Engineer: The target is an HTH MarR-type domain-containing protein from Paenibacillaceae: MVLLSFDLDNYIDRIESVWTRSFRKVKSELMHHQELGLTGPQFHTLMLIAKKSNCNVSYLADKLEVKPSAITVMVDRLVQSGFVERRHDEQDRRAVLLSVTERGAEVLAEARKKSREVLKTHLSVLSQQELEMMITILEKLSNNSKADEER

The starting design is this minibinder: MSSFLAEFGGFIYELFLNRGDDIEDDEFAALTYLFALLYAIASGADPGDIDFYRQLYEGALKRYEEKKRKQ

How does it sit?

Analyst: Every structure and outcome here is a computed prediction, untested by experiment. The binder's first helix lies along target F23, K27 and L30 and reaches F43 and H44. Its third helix covers target P41, L64 and V66. Salt bridges join binder E7 to target R24 and K27, binder D22 to target K51 and K63, and binder R63 to target E65.

Engineer: Take A to V at position 36, in the binder's second helix, with no steady target contact.

Analyst: That mutation is computed to be favorable, and the variant becomes the working design. V36 makes no steady contact either, so the interface doesn't explain the gain. Perhaps valine improves the binder's own packing.

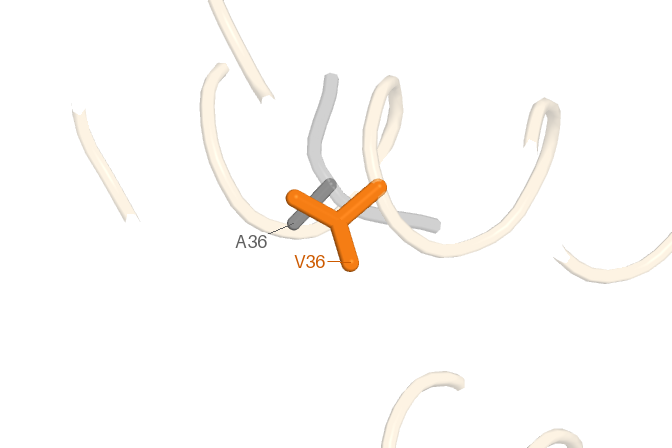
A to V at position 36, with no target residue close enough to draw; close-ups show old side chains gray, new ones orange and target residues blue. Each close-up shows one of several predicted models, with close polar atoms joined by dashes; only those that persist from model to model count as bonds in the text.

Engineer: What about E to D at position 7, G to Q at 10 and G to A at 48? E7 rests on target T20 and pairs with R24 and K27, while the glycines graze target K27 and M74, respectively.

Analyst: Together they are computed to be favorable, and all are carried forward. D7 keeps its salt bridges, Q10 lies against target K27, and A48 brushes V73, M74 and R77, though binder D22 loses target K51. Replacing glycines may steady the helices, but no single mutation can take the credit.

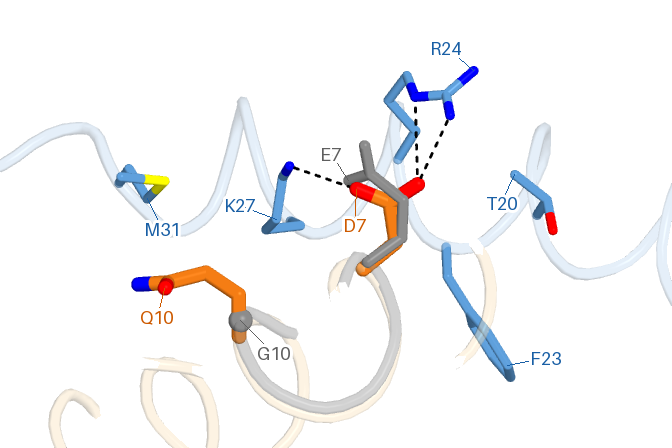
E to D at position 7 and G to Q at 10, with target T20, F23, R24, K27 and M31.

Engineer: Now S to D at position 3, E to A at 14 and D to S at 49. S3 skims target R24. E14 contacts target L30 and M31 and hydrogen-bonds to H33. D49 sits on target P41, hydrogen-bonds to T39 and pairs with R77.

Analyst: This variant is computed to be strongly unfavorable, with no reliable placement on the target. Shortening two well-connected side chains could be responsible, though the effects can't be separated.

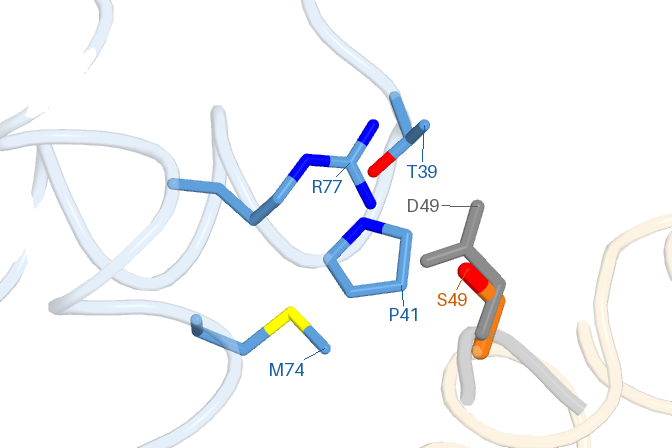
D to S at position 49, with target T39, P41, M74 and R77.

Engineer: And R to P at position 19, where the first helix ends and arginine just reaches target R112?

Analyst: Proline is computed to be highly unfavorable, leaving the binding mode uncertain. It lacks a backbone NH and restricts the chain, so it probably distorts the helix end.

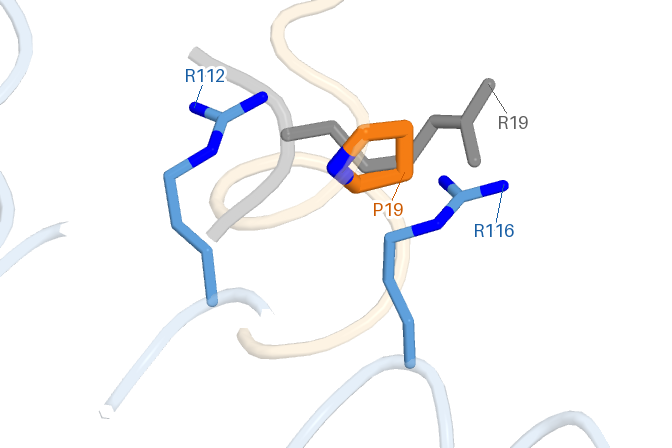
R to P at position 19, with target R112 and R116.

Engineer: Consider F to L at position 11, D to E at 46 and L to I at 56. F11 packs against target F23, V26 and L30, D46 pairs with target R77, and L56 meets target L64 and V66.

Analyst: The combination is computed to be very unfavorable, and no dependable pose emerges. Each swap preserves chemical character, which suggests that shape or reach matters at one or more of these positions.

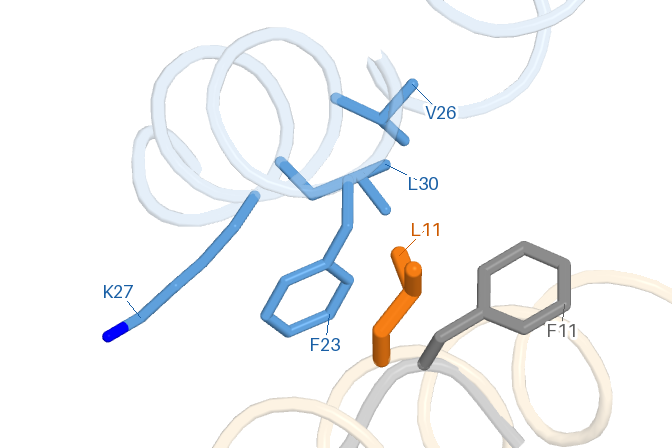
F to L at position 11, with target F23, V26, K27 and L30.

Engineer: How does G to A at position 59 fare? This third-helix glycine hardly touches target E65.

Analyst: It is computed to be favorable and joins the working design. A59 now packs against E65, while binder R63 stops packing there but keeps its salt bridge. The methyl group likely fills a small gap and stabilizes the helix.

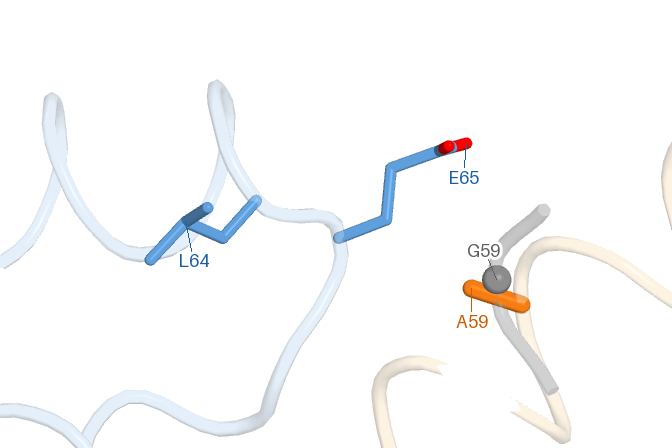
G to A at position 59, with target L64 and E65.

Engineer: Try E to K at position 14, replacing the glutamate that contacts target L30, M31 and H33.

Analyst: The charge reversal is computed to be unfavorable. K14 keeps L30 and M31 but hydrogen-bonds to target Q34 instead of H33, and binder N18 loses its bond to the L30 backbone. Positive charge may be poorly suited to a helix face that also carries target K27.

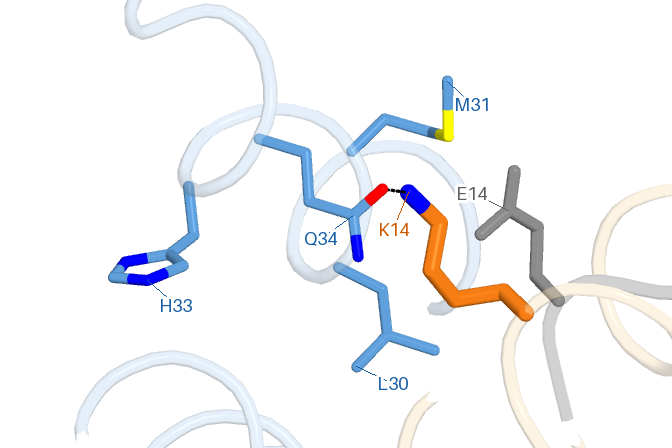
E to K at position 14, with target L30, M31, H33 and Q34.

Engineer: What of Y to L at position 53, where tyrosine rests on target P41?

Analyst: That is computed to be neutral, so tyrosine stays. L53 still covers P41, although binder Y13 stops packing against target H44. A nonpolar side chain seems sufficient for this proline.

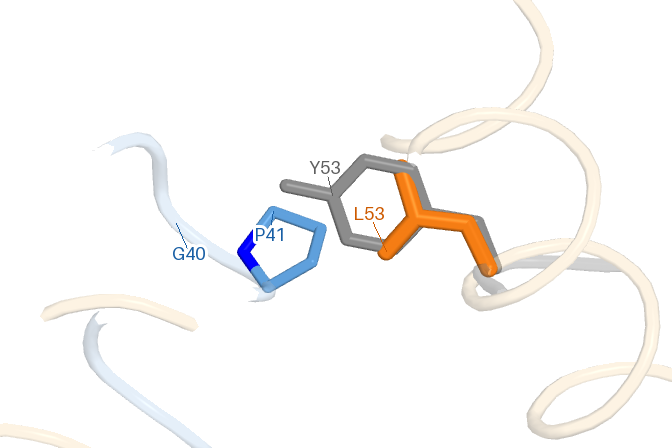
Y to L at position 53, with target G40 and P41.

Engineer: Next is L to R at position 56. The leucine sits against target L64.

Analyst: Arginine is computed to be strongly unfavorable. It contacts target L64 and V66 and hydrogen-bonds to the L64 backbone. Binder F4 gains target E16 and F52 gains V66, but F52 loses H44 and M74, and Y13 stops packing on H44. A long, charged side chain probably unsettles this hydrophobic patch.

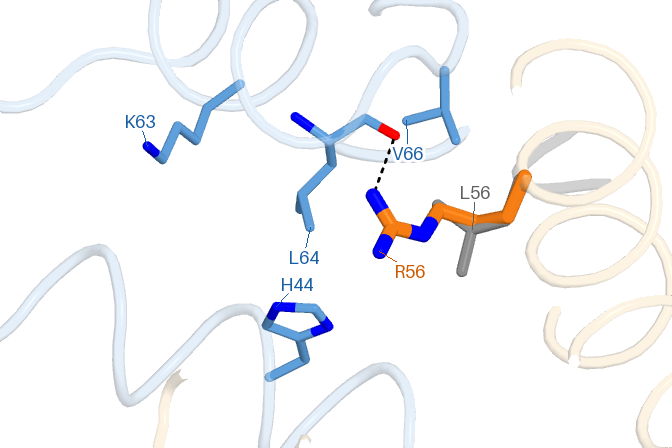
L to R at position 56, with target H44, K63, L64 and V66.

Engineer: Suppose we combine Y to R at position 53, L to Y at 56 and R to M at 63. The originals meet target P41, L64 and E65, respectively.

Analyst: That set is computed to be very unfavorable, and the binder can't be placed with confidence. Charge beside P41, crowding at L64 and removal of the E65 salt bridge are all plausible causes.

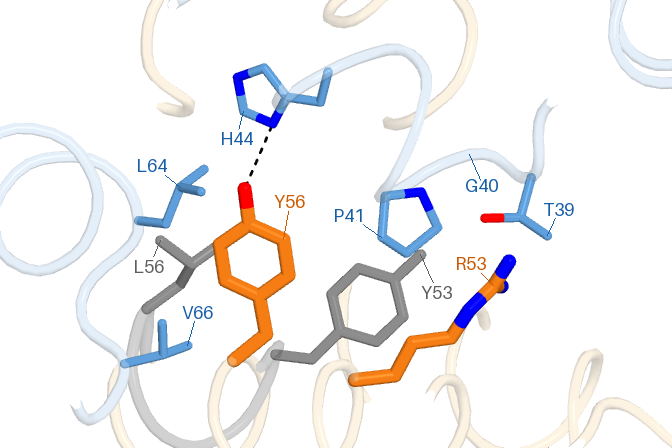
L to Y at position 56 and Y to R at 53, with target T39, G40, P41, H44, L64 and V66.

Engineer: Take Y to W at position 13, E to R at 14 and N to Q at 18. Y13 hydrogen-bonds to target H44, E14 to H33, and N18 to the L30 backbone while touching S115.

Analyst: These are computed to be highly unfavorable together, and those hydrogen bonds vanish. W13 lies on target G40 and H44, Q18 on F43, A111 and S115, and R14 only grazes L30, M31 and Q34. Binder D7 also loses its salt bridge to target R24. The result fits a dislike of positive charge at 14 without isolating it.

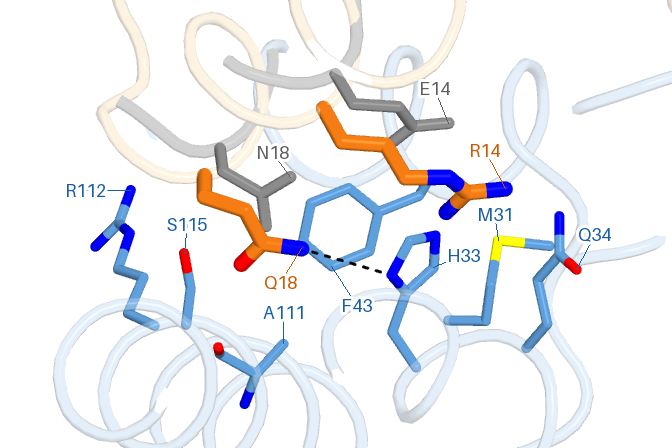
N to Q at position 18 and E to R at 14, with target M31, H33, Q34, F43, A111, R112 and S115.

Engineer: How about E to M at position 14, D to E at 46 and F to M at 52? E14 bonds to target H33, D46 pairs with R77, and F52 nestles among P41, H44, L64 and M74.

Analyst: The variant is computed to be unfavorable. M14 contacts target L30 and H33, but M52 retains only P41, and neither E46 nor binder D49 pairs with R77. Thinner packing and lost charge pairing could each contribute.

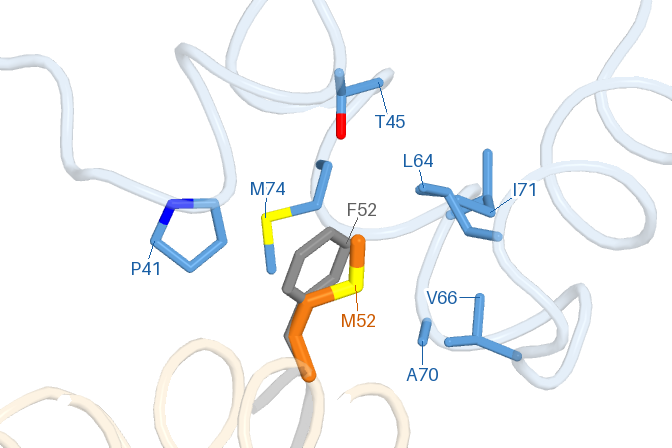
F to M at position 52, with target P41, T45, L64, V66, A70, I71 and M74.

Engineer: Now S to D at position 2, F to Y at 11 and A to Y at 48. S2 has no steady partner, F11 meets target V26 and L30, and A48 brushes V73, M74 and R77.

Analyst: They are computed to be strongly unfavorable as a group. D2 finds no steady partner, Y11 adds target F23, and Y48 packs against V73 and R77, while binder Y13 stops packing on H44. The contacts don't clearly explain the drop; a buried hydroxyl at 11 or bulk at 48 might.

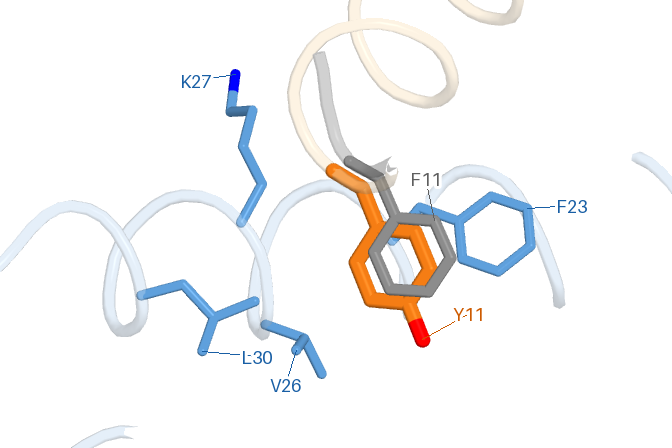
F to Y at position 11, with target F23, V26, K27 and L30.

Engineer: What happens with L to E at position 17, D to E at 22 and D to H at 49? L17 lies on target F43 and H44, D22 pairs with K63, and D49 holds T39, P41 and R77.

Analyst: This is computed to be very unfavorable, with no trustworthy pose. Burying a carboxylate against F43 could be costly, as could removing the acid that faces R77.

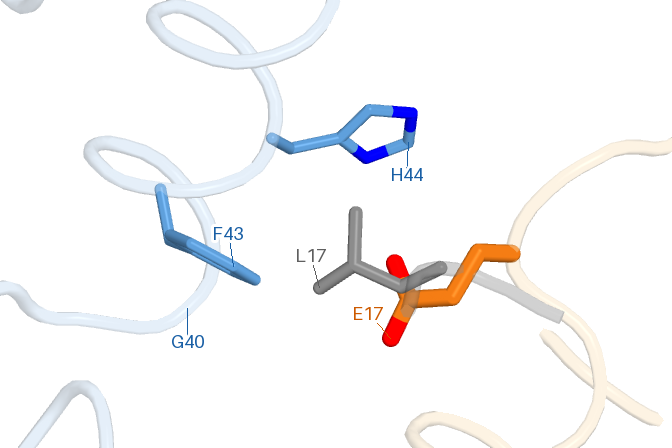
L to E at position 17, overlaid on the earlier design's pose, with target G40, F43 and H44.

Engineer: Consider D to S at position 7, F to I at 11 and L to M at 17. D7 pairs with target R24 and K27, F11 meets V26 and L30, and L17 meets F43 and H44.

Analyst: The net effect is computed to be neutral, so none is kept. S7 gives up the salt bridges, I11 packs against target F23, K27 and L30, and M17 preserves leucine's contacts. Binder N18 gains contacts with target F43 and R112. Hydrophobic coverage may be enough here, though gains could mask losses.

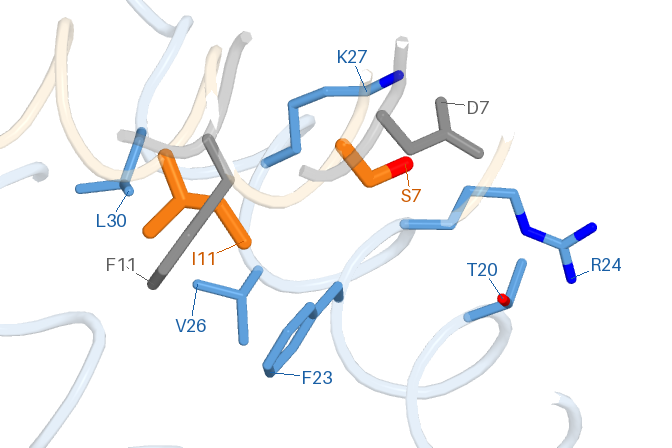
F to I at position 11 and D to S at 7, with target T20, F23, R24, V26, K27 and L30.

Engineer: And N to L at position 18, D to E at 22 and Y to N at 39? N18 bonds to the target's L30 backbone and touches S115, D22 pairs with target K63, and Y39 now has no steady partner.

Analyst: These too are computed to be neutral and are set aside. L18 packs against target L30, F43, A111 and S115, perhaps offsetting the lost hydrogen bond. E22 keeps the salt bridge, and N39 has no lasting contact.

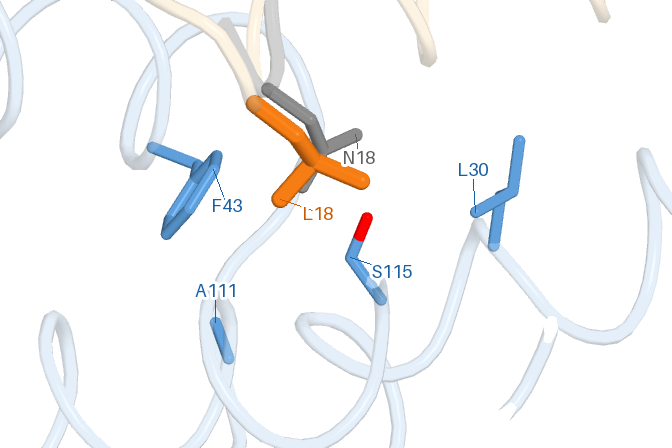
N to L at position 18, with target L30, F43, A111 and S115.

Engineer: What about L to M at position 15, where leucine skims target L30?

Analyst: It is computed to make no appreciable difference, so leucine stays. M15 also just skims L30, and binder N18 gains a backbone hydrogen bond to target R112. The position seems peripheral.

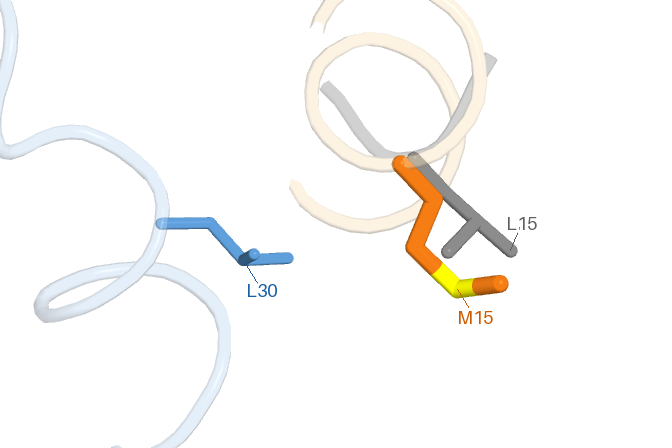
L to M at position 15, with target L30.

Engineer: Take E to M at position 14 alone, replacing the glutamate that contacts target L30 and M31 and bonds to H33.

Analyst: Alone, it is computed to be neutral and isn't adopted. M14 packs against target H33 and F43, while the hydrogen bonds from binder positions 14 and 18 disappear. Those bonds therefore look dispensable, making charge the likelier problem with lysine. The earlier loss with M14 probably involves E46, M52 or both.

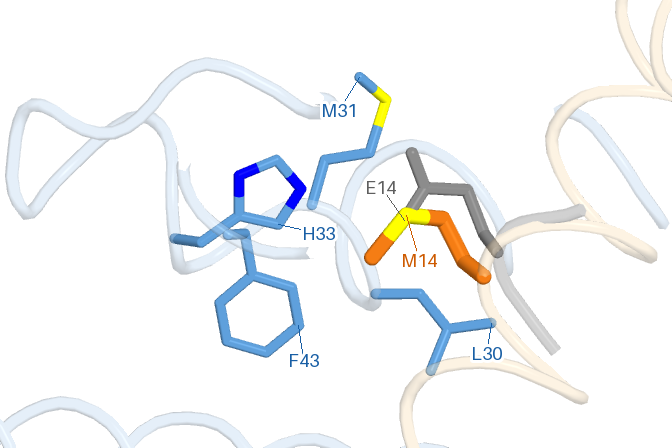
E to M at position 14, with target L30, M31, H33 and F43.

Engineer: Which design is best overall?

Analyst: The working design with V36, D7, Q10, A48 and A59, which is computed to be far more favorable than the start and has a confidently predicted interface: MSSFLADFGQFIYELFLNRGDDIEDDEFAALTYLFVLLYAIASGADPADIDFYRQLYEAALKRYEEKKRKQ

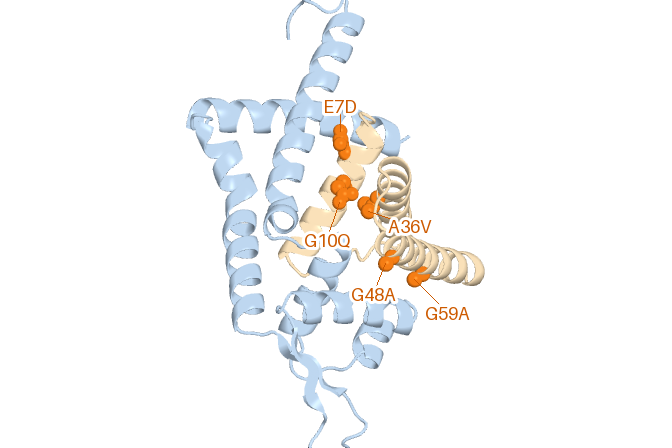
The final complex, with the target pale blue, the binder pale orange and side chains that differ from the start as orange spheres.

Engineer: So what does this target want from a binder?

Analyst: The predictions favor two hydrophobic surfaces. On the first helix, binder F4, F8, F11 and L17 cover target F23, V26, L30 and F43, with Y13 at H44. On the third, they favor F52 between target P41 and M74, leucine at 56 against L64, tyrosine or leucine at 53, and alanine over glycine at 59. Around these, the best design pairs binder D46 and D49 with target R77, an acid at 22 with K63, and R63 with E65. Binder D7's pairing with target R24 and K27 looks more negotiable, and position 14 accepts glutamate or methionine.

The predictions argue against proline at 19, arginine at 56 and positive charge at 14. Less certainly, since these appear only in combinations, they discourage charge at 17, tyrosine at 11 or 48, and replacing D46, D49 or F52.